# Nanobody edits against a YgjP-like metallopeptidase domain, position by position

The target is a YgjP-like metallopeptidase domain-containing protein from Burkholderiales, and the binder is a nanobody.

Target sequence: MAAQLALFDDAGHAPAARAGRPAAWRHPRANRECCLENAVVAYEFRRARRRTIGLVVNAQGLSVRAPAWVPEAEVLRFLLSKSAWVLDKLRQQASRPAPAMVWRDGAVVDFLGQPLTLSLDPSHRFEGAGAAQVGQRLCVALPQDCGAERLREAVHAWLQAQAQAWFVRRLDHFAPQVGVRWSRLRLSRATTRWGSAKADGSIALHWRLIQLAPDLIDYVVVHELCHLREMNHGPAFWRLVEQVLPDQAQRRQALRRVTLLTLT

Starting nanobody, the first template: QVKLEESGGGLVQAGRSLRLSCAASEHLSSLNVLGWFRQAPGKERESVAVIVVRSGSTSYADSVKGRFTISRDNAKKTLYLQMNSLKPEDTAVYYCAALKMGDSSSESWGQGTQVTVSS

Predicted complex (target, then binder):
């Protein structure tokens, strides 16, 4: 191997990467480098009040968050164990189309893995949220000259209402199959995860999951329900997930290719 | 999730010693990092001692270096904190913690044991 994995020095610093090998991936706020397989990755590392080591890949690159007490060498060992996942996510970011969505009549948003085209007309009449799906269109009761922010808010409000209803139905569908009861759903806006579960039966799901294909939504739903029985990701946990979703590995792989920041 | 249960706390005179124990519900070799923390009234919880399971490497807070020793007994699934030359400033609730790494990482904590050092 031409590159040598650098070990961190004391106090949580990594030794410098070998000179002359530039990072293939660089976070703008990078303060650490490591070698993941054949690539040097410059990443942002920060200590945080957390119970887990968090790895986040977005348009800016790799960010790593870790509890203050965990030695940085062990954080690096965990990061290296996820090399394939990190590199896959970084490659996905590099292949994304560049421009942010422009919020206007005719724009496209994803819903349940399918494109919806926005159709603005203040004469539309709907009960409730001021928007309704008609075929592959989302009809919004707003004038053509409404500001982009107002349109975005209206569309996001509609998506969140769909998410609440859809997630409750999927939680109710899968909870008996997992053998659990759930107590409360909260729509999450967290930037680092799709969902979470607490022992009291509280489930948090990121509202943007509603933009993904139903099979991916179901994977996250089942994953969080299984945490009501198995808090750790050991063999018992994965056996439980696979019992309910035999193709869970395929769904997990597909979900890994999606990043929260690519959704509009 | 590994369960952790501390014991061995109590009231002790300054200058004396105390040994805390932390019983784990699984073999220590299945865990990656173990540690002792303490929280005095009105203060933030602070790291006291840490041991990396794979290497045996240890680290200590400056305030306890030379006085406290972290160790373990794998056969008994038990982590220890030997606390020598105790000072009133060591008065706190002491917690055992473990980090386990797999597909994700998870952190586990004991309920704590009170240590009170009288002058």
């Amino acid at each position: 191997m031409a590159a040598q994995l650098a070990l961190f020095d004391d106090a949580g610093h990594a030794p410098a990467a070998r000179a002359g090998r530039p990072a293939a991936w660089r976070h703008p706020r990078a303060n650490r480098e490591c070698c993941l397989e054949n690539a040097v990755v410059a990443y942002e590392f920060r200590r945080a009040r957390r119970r887990t080591i968090g790895l986040v890949v977005n348009a800016q690159g790799l960010s790593v968050r870790a509890p203050a007490w965990v030695p940085e060498a062990e954080v690096l060992r965990f990061l290296l164990s996820k090399s394939a996942w990190v590199l896959d996510k970084l490659r996905q970011q590099a292949s994304r189309p560049a421009p942010a969505m422009v919020w206007r009549d005719g724009a496209v948003v994803d819903f349940l893995g399918q494109p919806l085209t926005l159709s603005l007309d203040p004469s539309h009449r709907f009960e409730g949220a001021g928007a309704a799906q008609v075929g592959q269109r989302l009809c919004v009761a707003l004038p053509q000259d409404c500001g982009a922010e107002r349109l975005r808010e209206a569309v996001h409000a509609w998506l969140q209402a769909q998410a609440q209803a859809w997630f409750v139905r999927r939680l109710d569908h899968f909870a008996p199959q997992v053998g659990v009861r759930w107590s409360r759903l909260r729509l999450s806006r967290a930037t680092t995860r799709w969902g979470s579960a607490k022992a009291d039966g509280s489930i948090a799901l990121h509202w943007r999951l509603i933009q993904l294909a139903p099979d991916l939504i179901d994977y996250v739903v089942v994953h969080e329900l299984c945490h009501l029985r198995e808090m750790n990701h050991g063999p018992a946990f994965w056996r439980l997930v696979e019992q309910v979703l035999p193709d869970q590995a395929q769904r997990r792989q597909a979900l890994r290719r999606v990043t929260l920041l690519t959704l509009t | 999730q590994v369960k952790l249960e501390e014991s061995g706390g109590g009231l002790v005179q300054a200058g004396r010693s105390l040994r805390l124990s932390c019983a784990a519900s699984e073999h220590l070799s299945s865990l990656n990092v173990l540690g002792w923390f303490r929280q005095a009234p009105g203060k933030e919880r602070e790291s006291v001692a840490v041991i990396v399971v794979r290497s045996g490497s240890t680290s200590y807070a400056d305030s306890v270096k030379g006085r406290f020793t972290i160790s373990r007994d794998n056969a008994k699934k038990t982590l220890y904190l030997q606390m020598n030359s105790l000072k009133p400033e060591d008065t706190a609730v002491y917690y055992c913690a473990a980090l386990k790494m797999g597909d994700s990482s998870s952190e586990s904590w004991g309920q704590g044991t009170q240590v009170t050092v009288s002058s």

Everything below about structure or binding was computed, not measured: the complexes were predicted, and each mutant was judged on how good its predicted interface looked. Residues are numbered sequentially along each chain, so the nanobody numbers are not Kabat or IMGT.

## CDR3 between Lys82 and the Arg51–Ile53 loop

The first mutant carried Asp103→Pro/Glu107→Pro, both in the binder's CDR3. In the template, Asp103 used its backbone to hydrogen-bond the target's Lys82. Glu107, at the far end of the loop, paired backbone to backbone with target Arg51, lay against Arg51 and Trp69, and hydrogen-bonded Trp69. Next to the template, the Asp103→Pro/Glu107→Pro variant is predicted to bind the target much worse, so the template stayed as it was. The model gave no dependable placement for either proline. A likely reason is that proline has no backbone N–H and stiffens the chain, a poor match for two positions that work through their backbones. The pair doesn't show which proline hurt more.

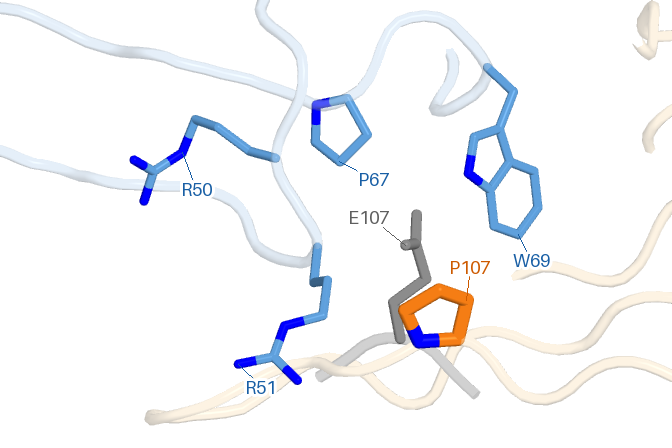
Close-up of Glu107→Pro, with target residues Arg50, Arg51, Pro67 and Trp69 drawn. Each close-up shows one of several predicted models, with close polar atoms joined by dashes; some don't hold up in repeat predictions, and the text doesn't count them.

Next came Gly102→Glu/Ser105→Gln. Gly102 made a backbone hydrogen bond to target Lys82, while Ser105 used its side chain to hydrogen-bond the backbone of target Ile53 and also rested against that residue. The likely effect of Gly102→Glu/Ser105→Gln is that binding gets weaker, by a plain margin in the predictions, and the edits were dropped. Neither new side chain could be placed with confidence. A glutamate near Lys82 sounds good on charge alone, so the contacts don't explain the loss; perhaps the extra bulk at both positions was the problem.

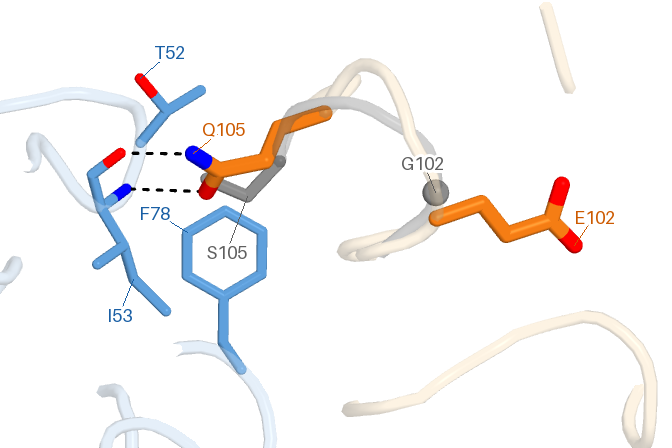
Close-up of Ser105→Gln and Gly102→Glu, with target residues Thr52, Ile53 and Phe78 drawn.

Met101→Tyr/Ser105→Phe put two aromatic rings into the same loop. Met101 lay against Glu74 and Phe78 on a target helix, and Ser105 had the Ile53 contacts just described. In comparison to the template, the binder carrying Met101→Tyr/Ser105→Phe shows a large predicted loss of affinity for the target, and the template was kept. No new contacts can be read from the uncertain model. Aromatic rings often like greasy neighbors such as Phe78 and Ile53, so size is the likelier culprit: a flexible methionine and a small serine both gave way to rigid, bulky rings.

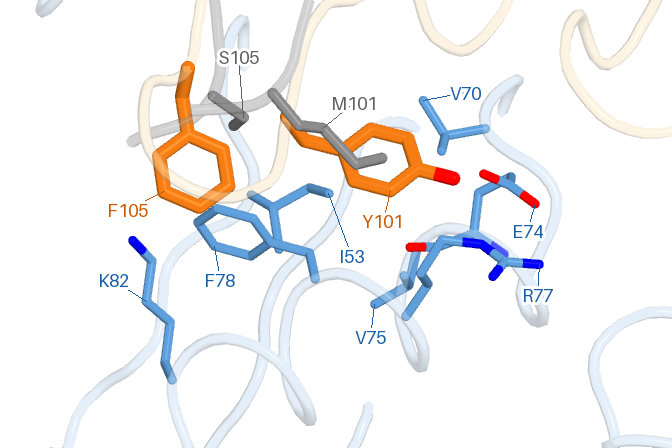
Close-up of Ser105→Phe and Met101→Tyr laid onto the earlier design's pose, with target residues including Ile53, Glu74, Phe78 and Lys82 drawn.

## CDR1 alongside the tail of CDR3

Asn32→Tyr/Ser106→Thr touched two loops. Asn32 in CDR1 made only slight contact with target Glu74, and Ser106 in CDR3 made only slight contact with target Arg51. What Asn32→Tyr/Ser106→Thr does, basically, is reduce predicted binding, and by a lot. The template carried on unchanged. Both residues had little contact to lose, and the new ones weren't reliably placed. Tyrosine is the larger change of the two and may have crowded the interface, but this mutant can't separate it from the threonine.

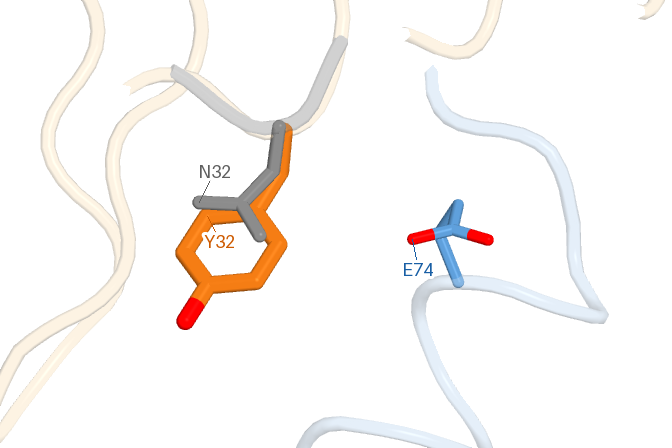
Close-up of Asn32→Tyr laid onto the earlier design's pose, with target residue Glu74 drawn.

In Gly35→Asp/Ser105→Asp, both edits brought in a negative charge. Gly35, in CDR1, sat at the edge of target Trp69, and Ser105 still had its side-chain hydrogen bond to the Ile53 backbone. What is modeled in this case is Gly35→Asp/Ser105→Asp, and it appears to impair binding to the target severely, so neither edit was carried forward. The predicted pose was too unsure to show where the aspartates went. The probable trouble is charge beside nonpolar surface: Trp69 at one position, Ile53 at the other.

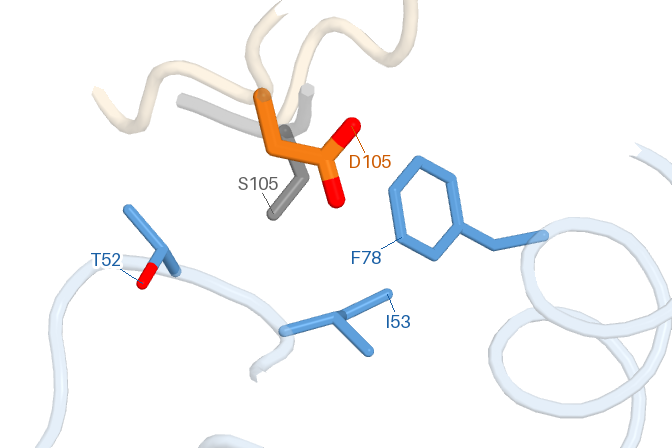
Close-up of Ser105→Asp laid onto the earlier design's pose, with target residues Thr52, Ile53 and Phe78 drawn.

## The two ends of CDR3 around Trp69

Leu99→Phe/Glu107→Gly changed residues on either side of the same tryptophan. Leu99 lay against target Trp69 and Val70; Glu107 had its backbone pairing with Arg51 and its contacts with Trp69. It would seem that Leu99→Phe/Glu107→Gly leaves predicted affinity for the target far lower, and the template held. The new contacts couldn't be resolved. Glycine has no side chain to replace what glutamate did at Arg51 and Trp69, which probably matters, though the larger phenylalanine could also have contributed.

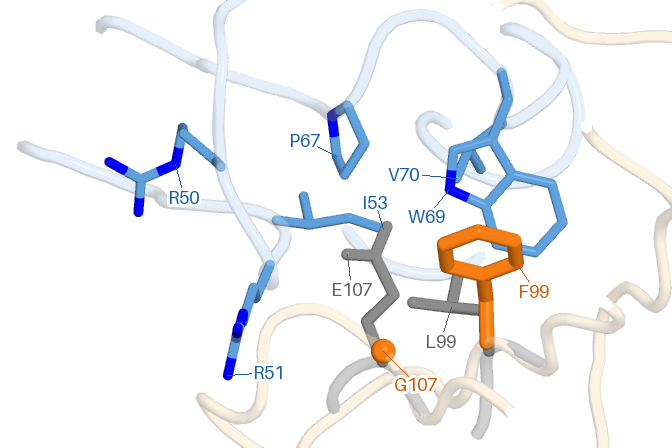
Close-up of Leu99→Phe and Glu107→Gly laid onto the earlier design's pose, with target residues including Arg51, Pro67, Trp69 and Val70 drawn.

## Gly35 and Ser106

Gly35→Glu/Ser106→Arg swapped two small residues for long, charged ones. As before, Gly35 skimmed target Trp69 and Ser106 skimmed target Arg51. Next to the template, the Gly35→Glu/Ser106→Arg variant is predicted to bind the target much worse, and it was set aside. No trustworthy new contacts came out of the model. An arginine brought close to Arg51 would face like charge, and a glutamate at position 35 would put charge and bulk near Trp69; either could account for the drop.

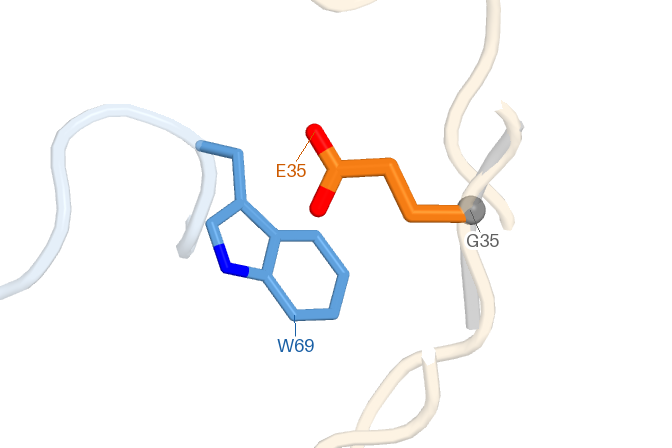
Close-up of Gly35→Glu laid onto the earlier design's pose, with target residue Trp69 drawn.

## Positions 105 and 106, next to Thr52 and Ile53

Ser105→Asn/Ser106→Tyr changed two neighbors. Ser105 held the Ile53 backbone through its side chain, and Ser106 had only its light touch on Arg51. The likely effect of Ser105→Asn/Ser106→Tyr is that binding gets much weaker, again a prediction, and the template didn't change. Asparagine can still hydrogen-bond, so polarity alone doesn't explain this. With no settled pose to inspect, the added size at two adjacent positions is the best guess.

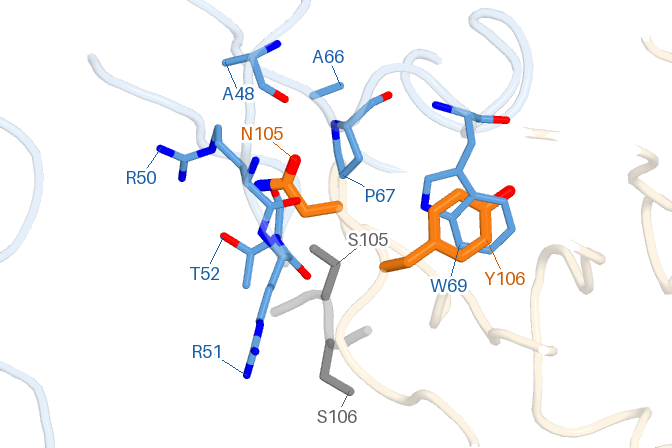
Close-up of Ser105→Asn and Ser106→Tyr laid onto the earlier design's pose, with target residues including Arg51, Thr52, Pro67 and Trp69 drawn.

Ser105→Ala/Ser106→Thr covered the same two positions, with the same starting contacts: Ser105 on Ile53, Ser106 lightly on Arg51. In comparison to the template, the binder carrying Ser105→Ala/Ser106→Thr shows a large predicted gain in affinity for the target, and it became the new template. Ala105 now paired backbone to backbone with Ile53 and rested against both Ile53 and Phe78, while Thr106 lay against Thr52. Val52 in CDR2 lost its contact with target Pro71. A small nonpolar side chain probably suits the Ile53/Phe78 surface better than serine's hydroxyl, but the two edits arrived together and share the credit.

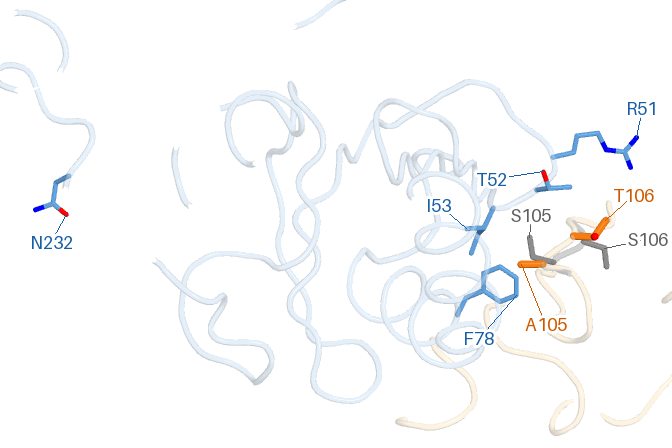
Close-up of Ser105→Ala and Ser106→Thr, with target residues including Arg51, Thr52, Ile53 and Phe78 drawn.

On this new template, the next mutant was Ala98→Tyr/Thr106→His. Ala98 made slight contact with target Trp69, and Thr106 lay against Thr52. What Ala98→Tyr/Thr106→His does, basically, is leave predicted binding about as it was, so the template was retained. Tyr98 still only brushed Trp69, and His106 had just light contact with Arg51 and Thr52. The tyrosine's extra size seems to have found little new target surface to use.

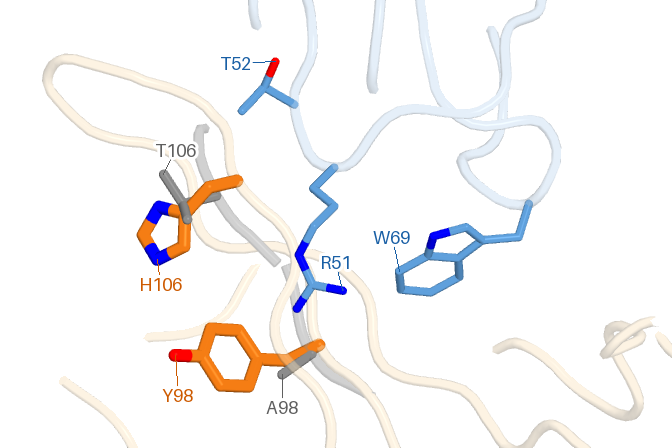
Close-up of Thr106→His and Ala98→Tyr with the old binder laid onto the new pose, and target residues Arg51, Thr52 and Trp69 drawn.

## CDR2 and the middle of CDR3

Ser55→Asn/Ser104→Thr paired a CDR2 edit with a CDR3 edit. Ser55 had no steady contact with the target, and Ser104 came only marginally near Phe78. What is modeled in this case is Ser55→Asn/Ser104→Thr, and it appears to enhance binding to the target by a plain margin, so both edits went into the template. Their own contacts didn't change. The difference was at Arg54, next to position 55, which now formed a salt bridge with target Glu74 as well as lying against it. That opposite-charge pairing plausibly helps, perhaps through a small shift in CDR2, but the contacts don't show which edit brought it about.

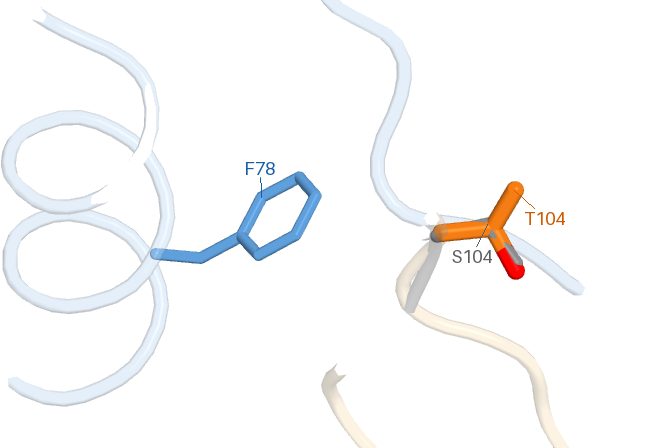
Close-up of Ser104→Thr, with target residue Phe78 drawn.

## CDR3 from Thr104 to Glu107

Thr104→Met/Thr106→Tyr enlarged two CDR3 side chains. Thr104 had its marginal contact with Phe78, and Thr106 its packing against Thr52. It would seem that Thr104→Met/Thr106→Tyr leaves predicted affinity for the target far lower, and the template stood. The model didn't settle on a position for either new residue. Size is again the simplest suspect, particularly for tyrosine in place of the compact threonine beside Thr52.

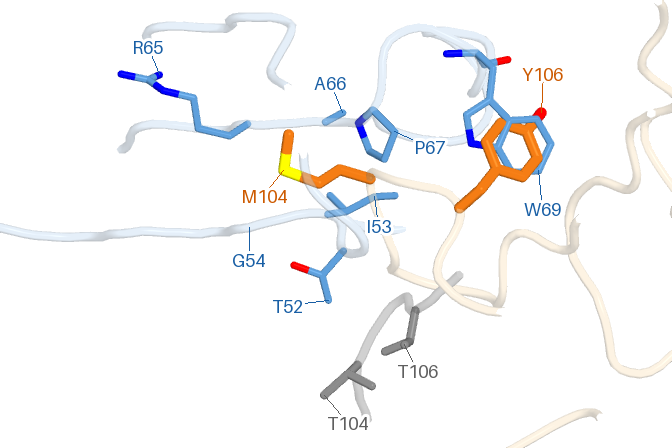
Close-up of Thr104→Met and Thr106→Tyr laid onto the earlier design's pose, with target residues including Thr52, Ile53, Pro67 and Trp69 drawn.

Ala105→Phe/Glu107→Pro changed two residues that both paired through the backbone: Ala105 with Ile53, and Glu107 with Arg51. Ala105 also touched Phe78, and Glu107 also touched Pro67 and Trp69. Next to the template, the Ala105→Phe/Glu107→Pro variant is predicted to bind the target much worse, and it went no further. Its interface was too uncertain to describe. Phenylalanine is much larger than alanine, and proline removes both a backbone N–H and the glutamate side chain, so either edit could be to blame.

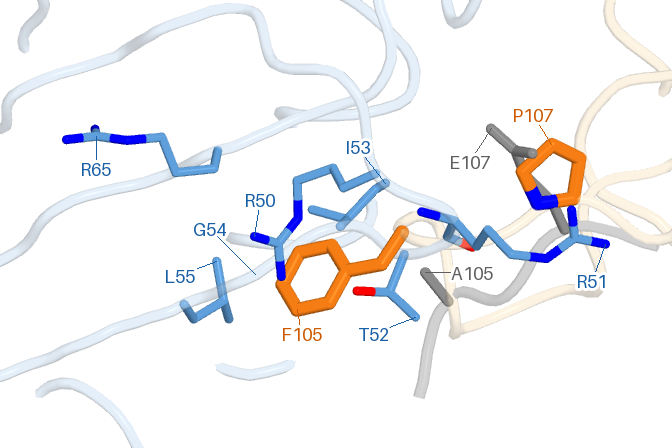
Close-up of Ala105→Phe and Glu107→Pro laid onto the earlier design's pose, with target residues including Arg51, Thr52, Ile53 and Arg65 drawn.

## CDR1, CDR2 and the Trp69–Pro71 loop

Val33→Ile/Thr106→Pro combined a mild change in CDR1 with a sharper one in CDR3. Val33 lay against target Trp69, Pro71 and Glu74; Thr106 lay against Thr52. The likely effect of Val33→Ile/Thr106→Pro is that binding gets much weaker, as far as the prediction goes, and the template was left alone. No new contacts could be assigned. Isoleucine keeps the greasy character and adds only one carbon, so the stiff proline looks the more likely offender, though the mutant doesn't prove it.

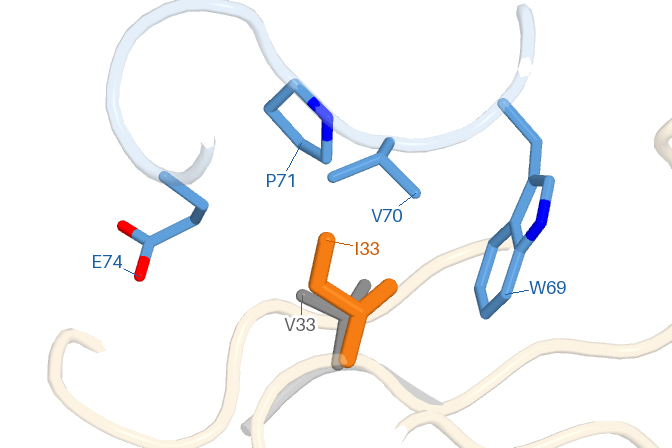
Close-up of Val33→Ile laid onto the earlier design's pose, with target residues Trp69, Val70, Pro71 and Glu74 drawn.

Val52→Gly/Leu99→Arg replaced two nonpolar side chains. Val52 in CDR2 rested against target Glu74, and Leu99 in CDR3 against Trp69 and Val70. In comparison to the template, the binder carrying Val52→Gly/Leu99→Arg shows a large predicted loss of affinity for the target, so the template was unchanged. The pose was again unreliable. Glycine gives up valine's side-chain contact, and arginine puts a charge where leucine met nonpolar surface; both probably cost something.

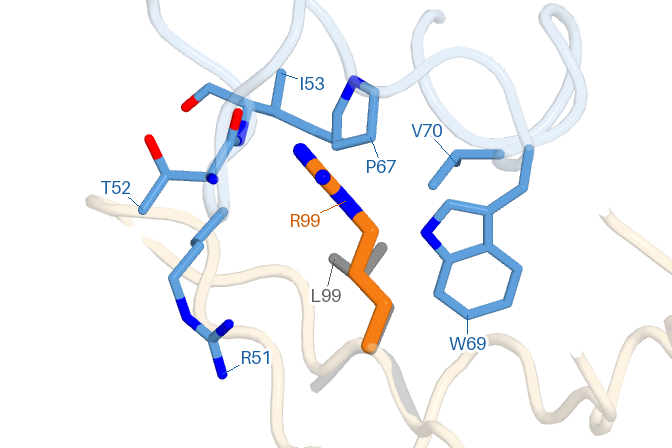
Close-up of Leu99→Arg laid onto the earlier design's pose, with target residues including Arg51, Ile53, Trp69 and Val70 drawn.

## The best design

The best design is therefore the starting nanobody with Ser55→Asn, Ser104→Thr, Ser105→Ala and Ser106→Thr. It is predicted to bind far better than the start, with moderate confidence in the modeled interface.

Best design: QVKLEESGGGLVQAGRSLRLSCAASEHLSSLNVLGWFRQAPGKERESVAVIVVRNGSTSYADSVKGRFTISRDNAKKTLYLQMNSLKPEDTAVYYCAALKMGDTATESWGQGTQVTVSS

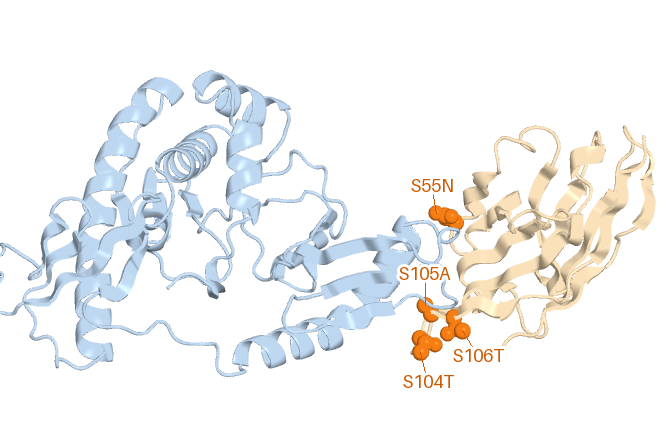
The whole final complex, with the target in pale blue, the binder in pale orange, and the side chains that differ from the start as orange spheres.

## What this target wants from a binder

The predictions favor a nonpolar patch around target Trp69, Val70 and Pro71, supplied by the binder's Val33, Val50, Ala97 and Leu99, with framework Phe37 also on Trp69. Charge at position 99 or 35 appeared only in mutants that lost badly, so it's best avoided there, even though each had a second edit.

Along the target's Arg51–Ile53 loop, they favor a compact CDR3. Position 105 did best as alanine, against Ile53 and Phe78; Gln, Phe, Asp and Asn all came in losing pairs. Position 106 suited threonine in the best design, and histidine held level alongside Tyr98, while Arg, Tyr and Pro came only with losses. Threonine also lost once, beside Tyr32, so it's no guarantee. Glu107 looks worth keeping for its contacts with Arg51 and Trp69, since both proline and glycine there were in losing pairs.

On the helix side, a positive residue at 54 can pair with Glu74, though Arg77 sits close by with like charge. Met101 reaches Glu74 and Phe78, and the backbones of Gly102 and Asp103 hold Lys82, so that stretch is best left free of bulk and proline. Nearly all the edits were tested in pairs, so treat these as preferences for whole combinations; single-edit mutants would be needed to pin down each position.